The target is a bacterial peptidyl-prolyl cis-trans isomerase.

Target sequence: METISDNKIIEIHFTLTDDNGETLDSSTGEGPLAYLHGAENIVPGLEKVLLGKKVGDKFNASIPPEEAYGILQEDLLQTLPKSEFGDDADKIQVGDEFEVETEDGQIVIVTAVEVNDDHVLVDGNHPLAGETLHFDIEVISVREASEEELEHGHPIIESGGCGCS

Starting minibinder: RIKYYGGRYERLKRAFEELDKYAEKYRNDPEKFFRYYKSKPRSFFREYGATFREFRRGYREFYERNRDIFEEYFRLRRR

Folding the sequences together gives this model.
Amino acid sequence: METISDNKIIEIHFTLTDDNGETLDSSTGEGPLAYLHGAENIVPGLEKVLLGKKVGDKFNASIPPEEAYGILQEDLLQTLPKSEFGDDADKIQVGDEFEVETEDGQIVIVTAVEVNDDHVLVDGNHPLAGETLHFDIEVISVREASEEELEHGHPIIESGGCGCS
Amino acid sequence: RIKYYGGRYERLKRAFEELDKYAEKYRNDPEKFFRYYKSKPRSFFREYGATFREFRRGYREFYERNRDIFEEYFRLRRR
Repeated sequence: METISDNKIIEIHFTLTDDNGETLDSSTGEGPLAYLHGAENIVPGLEKVLLGKKVGDKFNASIPPEEAYGILQEDLLQTLPKSEFGDDADKIQVGDEFEVETEDGQIVIVTAVEVNDDHVLVDGNHPLAGETLHFDIEVISVREASEEELEHGHPIIESGGCGCS
Repeated sequence: RIKYYGGRYERLKRAFEELDKYAEKYRNDPEKFFRYYKSKPRSFFREYGATFREFRRGYREFYERNRDIFEEYFRLRRR
């Protein structure tokens, strides 16, 4: 029986929840998630708990932020005056995303996380930074990756499939 | 300078549209396209805040739109 290790294509069914039990993502209705193990296709904590598992294994795992999307980086949080948003200032809602030009001319994407009368707190972190991820997992398939998949760095979805998904 | 950007789904959509532009630009030079493509982080959804479901769907559609350049690249590499 093949076990999960580097350079293999893995399919899993999963449900991901936050600390409040809210579903953040699930493979339900879309078929299993395929990924290339060892290619950073999924967060490191999830790769770690899947290592050595085999088809039919079912388990729960809680992945701390350090092994998931990272801890919150305070230097990616900035307070911006509403005057900088121009005509859009009165329409800003928490969750809205914006392009912001930095002092050195780079464009970054940030999310509004707090909106006050005269300023907006924006966040350049990944939306799941700082979150502990709770997974329910079932291993559906394990196979060697093809040479093309290794070069590509991701599964090639249509290879050998029934056309389901 | 601050521009309203349209949410998480739009971020992922823009990322694949940029890759589509390079696939078209280099449609006759698959090796050059692949150098650009491989310079991107392999965990595409980590960079763009997408769920696994959103990334899976977006990537499938991207691959299907650009199947010819991927298949040509792999054909050339077999020599």

Every structure and every effect on binding described here is computed, not measured.

The first variant changes the binder's arginine 53 to tryptophan and arginine 78 to glutamine, and the calculation disfavors it. Both swaps remove positive charge from the third helix, possibly a drawback against this acidic target. However, neither the start nor the variant has a reliable placement, so contacts cannot confirm this.

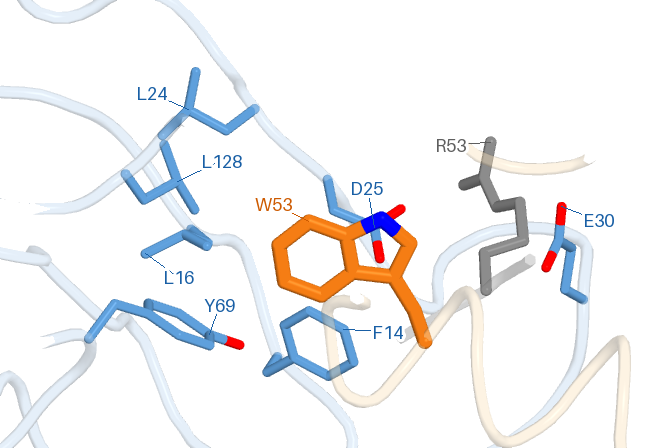
Arginine 53 to tryptophan near target Phe14, Asp25 and Glu30, with the old side chain gray, the new one orange and target residues blue. Throughout, dashed lines are the polar contacts of just the one model drawn; the text goes by what most predictions agree on, which may be fewer bonds.

Changing lysine 3 to histidine and tyrosine 5 to asparagine, both in the binder's strand, makes no appreciable predicted difference. The binding position remains uncertain, and the start stays the working design.

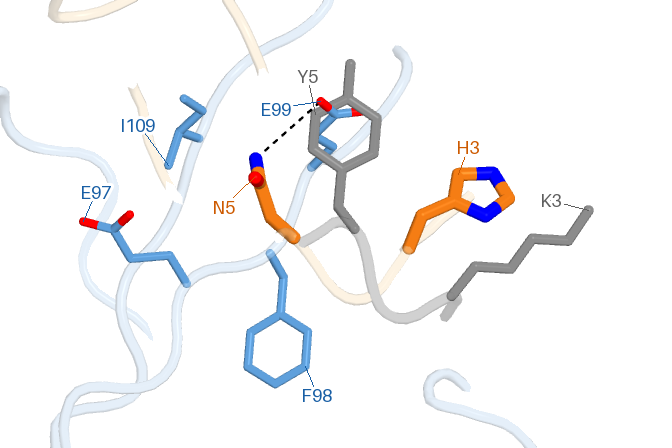
Lysine 3 to histidine and tyrosine 5 to asparagine, with target Glu97, Phe98 and Glu99.

Swapping tyrosine 63 to methionine and phenylalanine 70 to methionine is expected to hurt. Flexible chains replace aromatic rings on the third helix, but there is no dependable interface from which to read a cause.

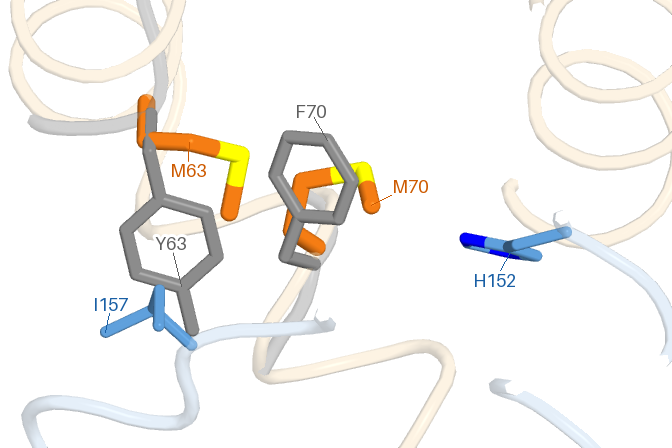
Tyrosine 63 and phenylalanine 70 to methionine near target His152 and Ile157, with the old binder overlaid on the new pose.

With isoleucine 2 to lysine in the strand and arginine 78 to lysine near the binder's end, the prediction is essentially unchanged. The first swap adds a positive charge and the second preserves one, and the binder still finds no clear seat.

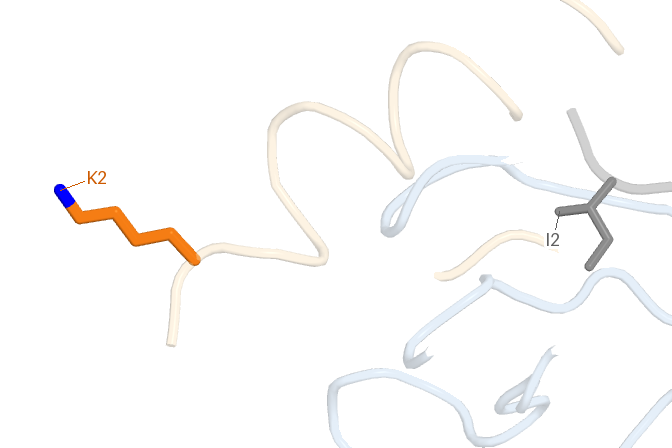
Isoleucine 2 to lysine, with the old binder overlaid on the new pose and no target residue close enough to draw.

Lysine 38 to glutamate, tyrosine 63 to tryptophan and arginine 77 to isoleucine are together disfavored by the calculation. The second and third helices lose positive charge, which may suit the target poorly, though the placement is too uncertain to tell.

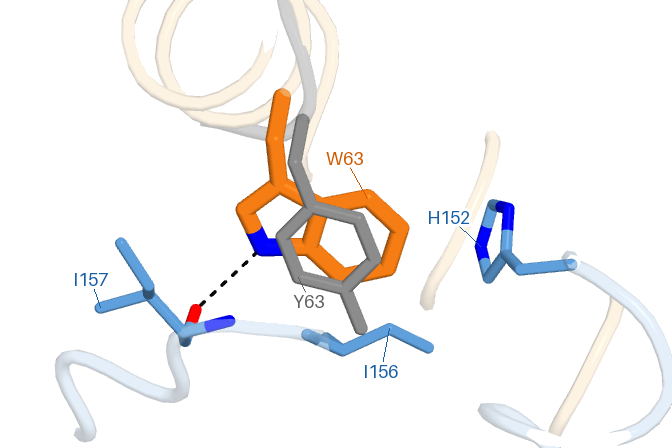
Tyrosine 63 to tryptophan, with target His152, Ile156 and Ile157.

Next come arginine 46 to alanine in the second helix and phenylalanine 70 to leucine in the third, a pair expected to hurt. Both side chains shrink, but no trustworthy contacts explain the result.

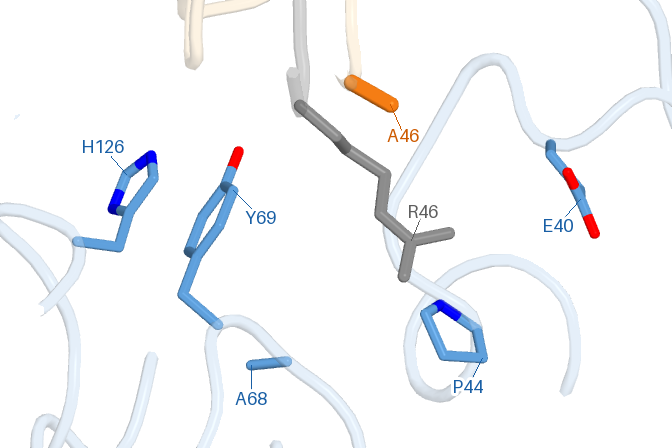
Arginine 46 to alanine, with target Glu40, Tyr69 and His126.

The calculation also disfavors serine 43 to leucine, in the second helix, combined with threonine 51 to arginine, in the following loop. The pose remains unresolved, and added positive charge is evidently no guarantee of improvement.

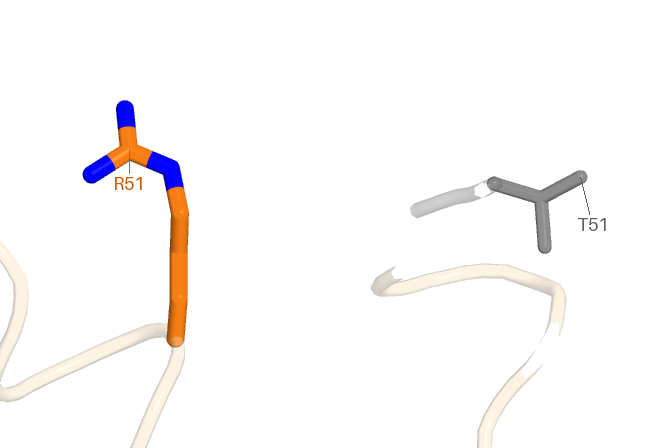
Threonine 51 to arginine, with the old binder overlaid on the new pose and no target residue within drawing range.

A variant with arginine 42 to lysine, phenylalanine 52 to tryptophan and phenylalanine 74 to methionine is expected to hurt. These swaps span the second helix, the loop and the third helix, and again no reliable contacts supply a reason. The start is still the working design.

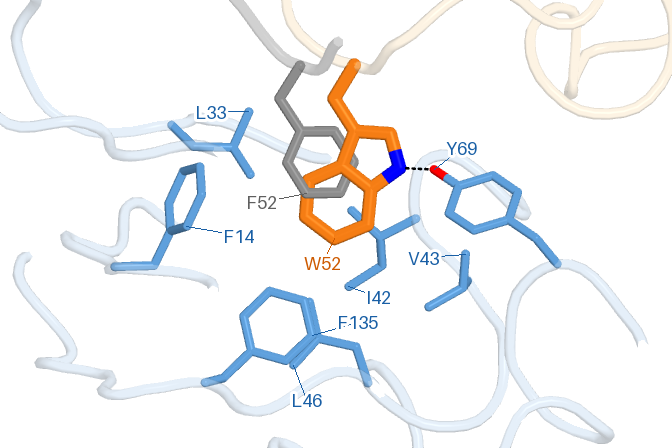
Phenylalanine 52 to tryptophan, with target Phe14, Leu33, Ile42 and Phe135.

Lysine 3 to arginine with lysine 21 to glutamate is favored by the calculation. The binder now takes a defined position, with Arg3 hydrogen-bonding backbone to backbone with target Glu99, as paired strands do. Glu21, in the first helix, has no lasting contact with the target. A backbone bond does not require arginine, so the credit cannot be assigned to either swap. Both enter the working design.

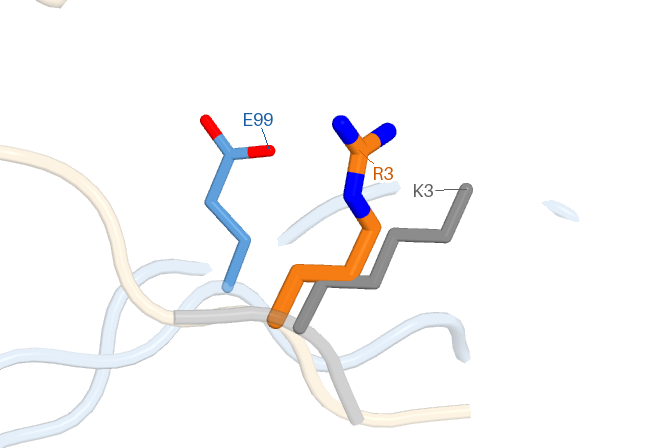
Lysine 3 to arginine, beside target Glu99.

In the third helix, arginine 53 to glutamine and tyrosine 59 to methionine are expected to help. Arg53 had salt bridges to target Asp25 and Glu30 and hydrogen bonds to Asp25 and Ser26. Neutral Gln53 instead rests against Ser27 and Glu30 and bonds to the backbone of Gly31. Met59 keeps the tyrosine's contact with target His154 but loses its packing and hydrogen bond with His152.

Elsewhere, binder Tyr37 gains a bond to His152 and binder Phe52 meets Asp25, while binder Phe74 leaves His152. These trades do not clearly explain the gain. Both swaps are carried forward.

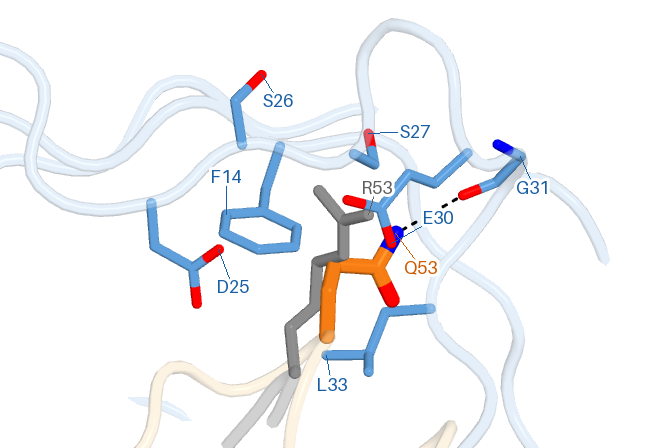
Arginine 53 to glutamine, with target Asp25, Ser27, Glu30 and Gly31.

Threonine 51 to phenylalanine, paired with glycine 58 to leucine, is disfavored. In the loop, Thr51 lay against target Asp25, whereas Phe51 reaches a hydrophobic patch of Phe14, Leu33, Ile42, Leu46 and Phe135. Position 58 has no persistent contact either way. The ring looks chemically well matched, but the binder shifts. Its Lys38 and Arg46 gain contacts with target Glu151 and Glu40, while its Tyr37 loses the bond to His152 and its Phe52 leaves Ile42. Filling the patch may come at the expense of the surrounding fit, and the working design stands.

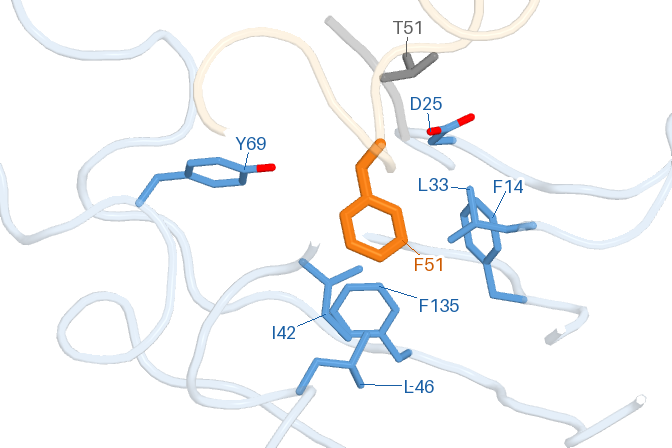
Threonine 51 to phenylalanine, with target Phe14, Leu33, Ile42, Leu46 and Phe135.

Tyrosine 9 to glutamate, proline 41 to methionine and glutamine 53 to arginine are strongly favored by the calculation. The restored Arg53 forms a salt bridge with target Glu30 and hydrogen bonds with Asp25 and the backbones of Ser26 and Thr28, replacing the glutamine's bond to Gly31. Position 9 stays off the target, and Met41 only grazes His154, although removing proline may steady the second helix.

The pose moves too. Binder Tyr4 settles against target Asp88 and Lys91, and binder Gly6 pairs with the backbone of Glu97, while binder Arg8 loses a bond to Glu97 and Tyr37 leaves His152. Arginine plausibly suits the acidic site, but the gain belongs to all three swaps jointly, and this becomes the working design.

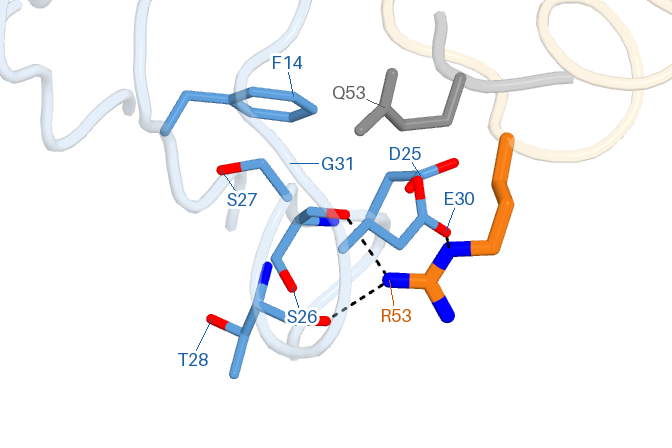
Glutamine 53 to arginine, with target Asp25, Ser26, Thr28 and Glu30.

On either side of the strand, arginine 1 to serine and glycine 7 to threonine are expected to help. Ser1 keeps the backbone pairing with target Glu101 and adds another hydrogen bond to it, perhaps securing the strand's end. Thr7 merely brushes Asp96, where the glycine brushed Gly95 and Asp96. Farther away, binder Arg53 gains a salt bridge to Asp25, and binder Glu64 loses contact with Ser159. The working design takes both swaps.

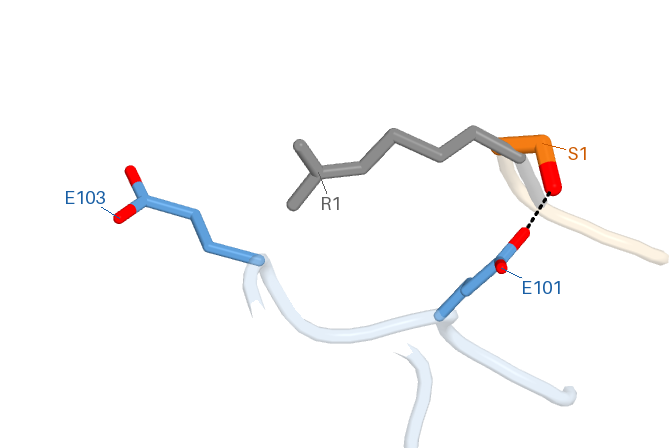
Arginine 1 to serine, with target Glu101 and Glu103.

The calculation disfavors alanine 50 to threonine, threonine 51 to valine and arginine 53 to asparagine. Ala50 lay against target Leu33 and paired with the backbone of Asn41, whereas Thr50 bonds to Val43 and Tyr69 and touches Phe135. Thr51, which by now sits on Phe14, Leu33 and Phe135, gives way to a valine against Leu16 and Leu128. Asn53 still touches Asp25 and Glu30 but cannot form salt bridges.

Binder Met41 and Phe52 gain contacts, but binder Tyr48 loses its bond to Tyr69, and Arg56 lets go of Phe14 and Ser26. A reseated loop and the lost charge pairing probably outweigh the additions, so the variant is set aside.

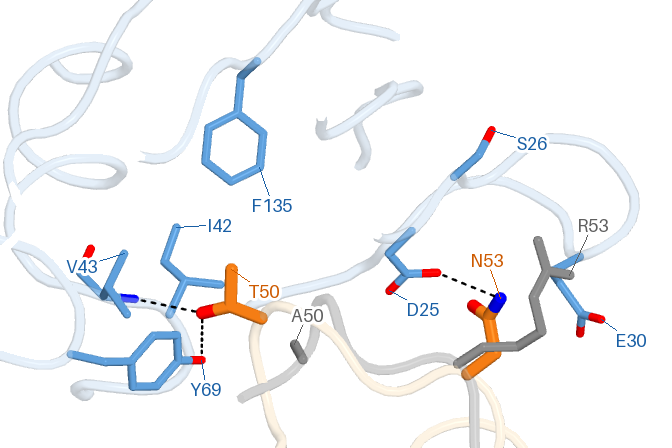
Alanine 50 to threonine and arginine 53 to asparagine, with target Asp25, Glu30, Val43, Tyr69 and Phe135.

Arginine 8 to histidine, arginine 46 to valine and tyrosine 73 to arginine are expected to hurt severely. In the first helix, Arg8 formed a salt bridge with target Glu97, bonded to His126 and lay against Pro127. The shorter His8 reaches only Glu97. Position 46 makes only glancing contact before and after. Arg73 trades the tyrosine's packing and hydrogen bond at Glu151 for a salt bridge there and a bond to His152.

Binder Phe34 and Phe74 both come away from Glu151, while Tyr37 and Arg42 gain contacts with target His154 and Glu40. Losing Arg8's reach and the aromatic packing may explain the drop, though no swap is tested alone.

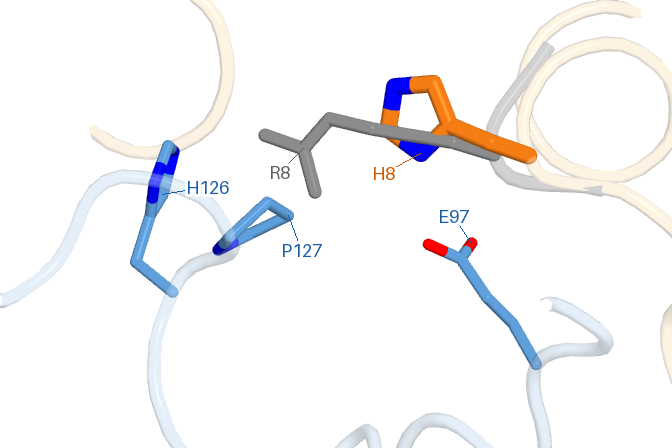
Arginine 8 to histidine, with target Glu97, His126 and Pro127.

The best design overall is the working design that took serine 1 and threonine 7. It also carries Arg3, Glu9, Glu21, Met41 and Met59, with Arg53 restored. The calculation favors it far above the start and models its interface with confidence.

Final sequence: SIRYYGTREERLKRAFEELDEYAEKYRNDPEKFFRYYKSKMRSFFREYGATFREFRRGMREFYERNRDIFEEYFRLRRR

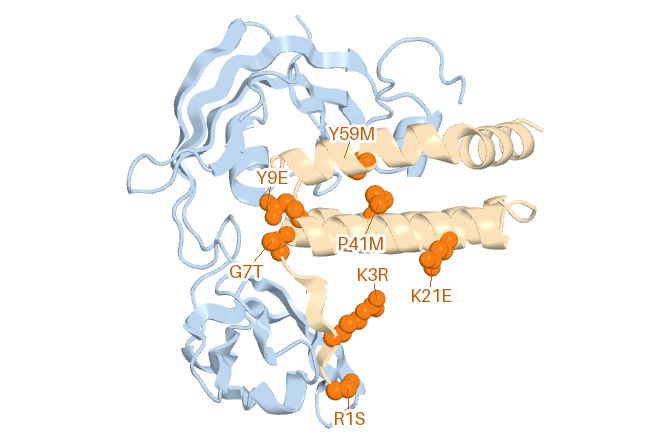
The final complex, with the target pale blue, the binder pale orange and side chains that differ from the start as orange spheres.

The predictions favor a binder whose opening strand pairs with target Glu97, Glu99 and Glu101, through the backbone at positions 1, 3, 5 and 6. A small hydrogen-bonding residue suits position 1, while binder Ile2, Tyr4 and Tyr5 supply hydrophobic and aromatic packing around target Phe98.

The modelled interface meets the target's acidic patches with long, positive side chains. Binder Arg8 and Arg11 engage Glu97, Arg53 and Arg56 engage Asp25 and Glu30, and Arg57 joins them at Glu30. Binder Arg67, Arg77 and Arg78 reach Glu158, Glu151 and Glu148, respectively. Small Ala50 and Thr51 seat the loop by target Asn41, Phe14, Leu33 and Phe135. The binder's aromatic Phe34, Phe70, Tyr73 and Phe74 cover the helix bearing Glu151 and His152, with Tyr37, Phe45 and Tyr63 meeting the loop beyond.

Because the swaps come in groups, the cautions are tentative. The predictions lean against bulkier residues at positions 50 to 52, shortening Arg8, and replacing the aromatics at 63, 70, 73 and 74. Position 53 accepts glutamine in one favored variant, but the best predicted designs hold arginine there.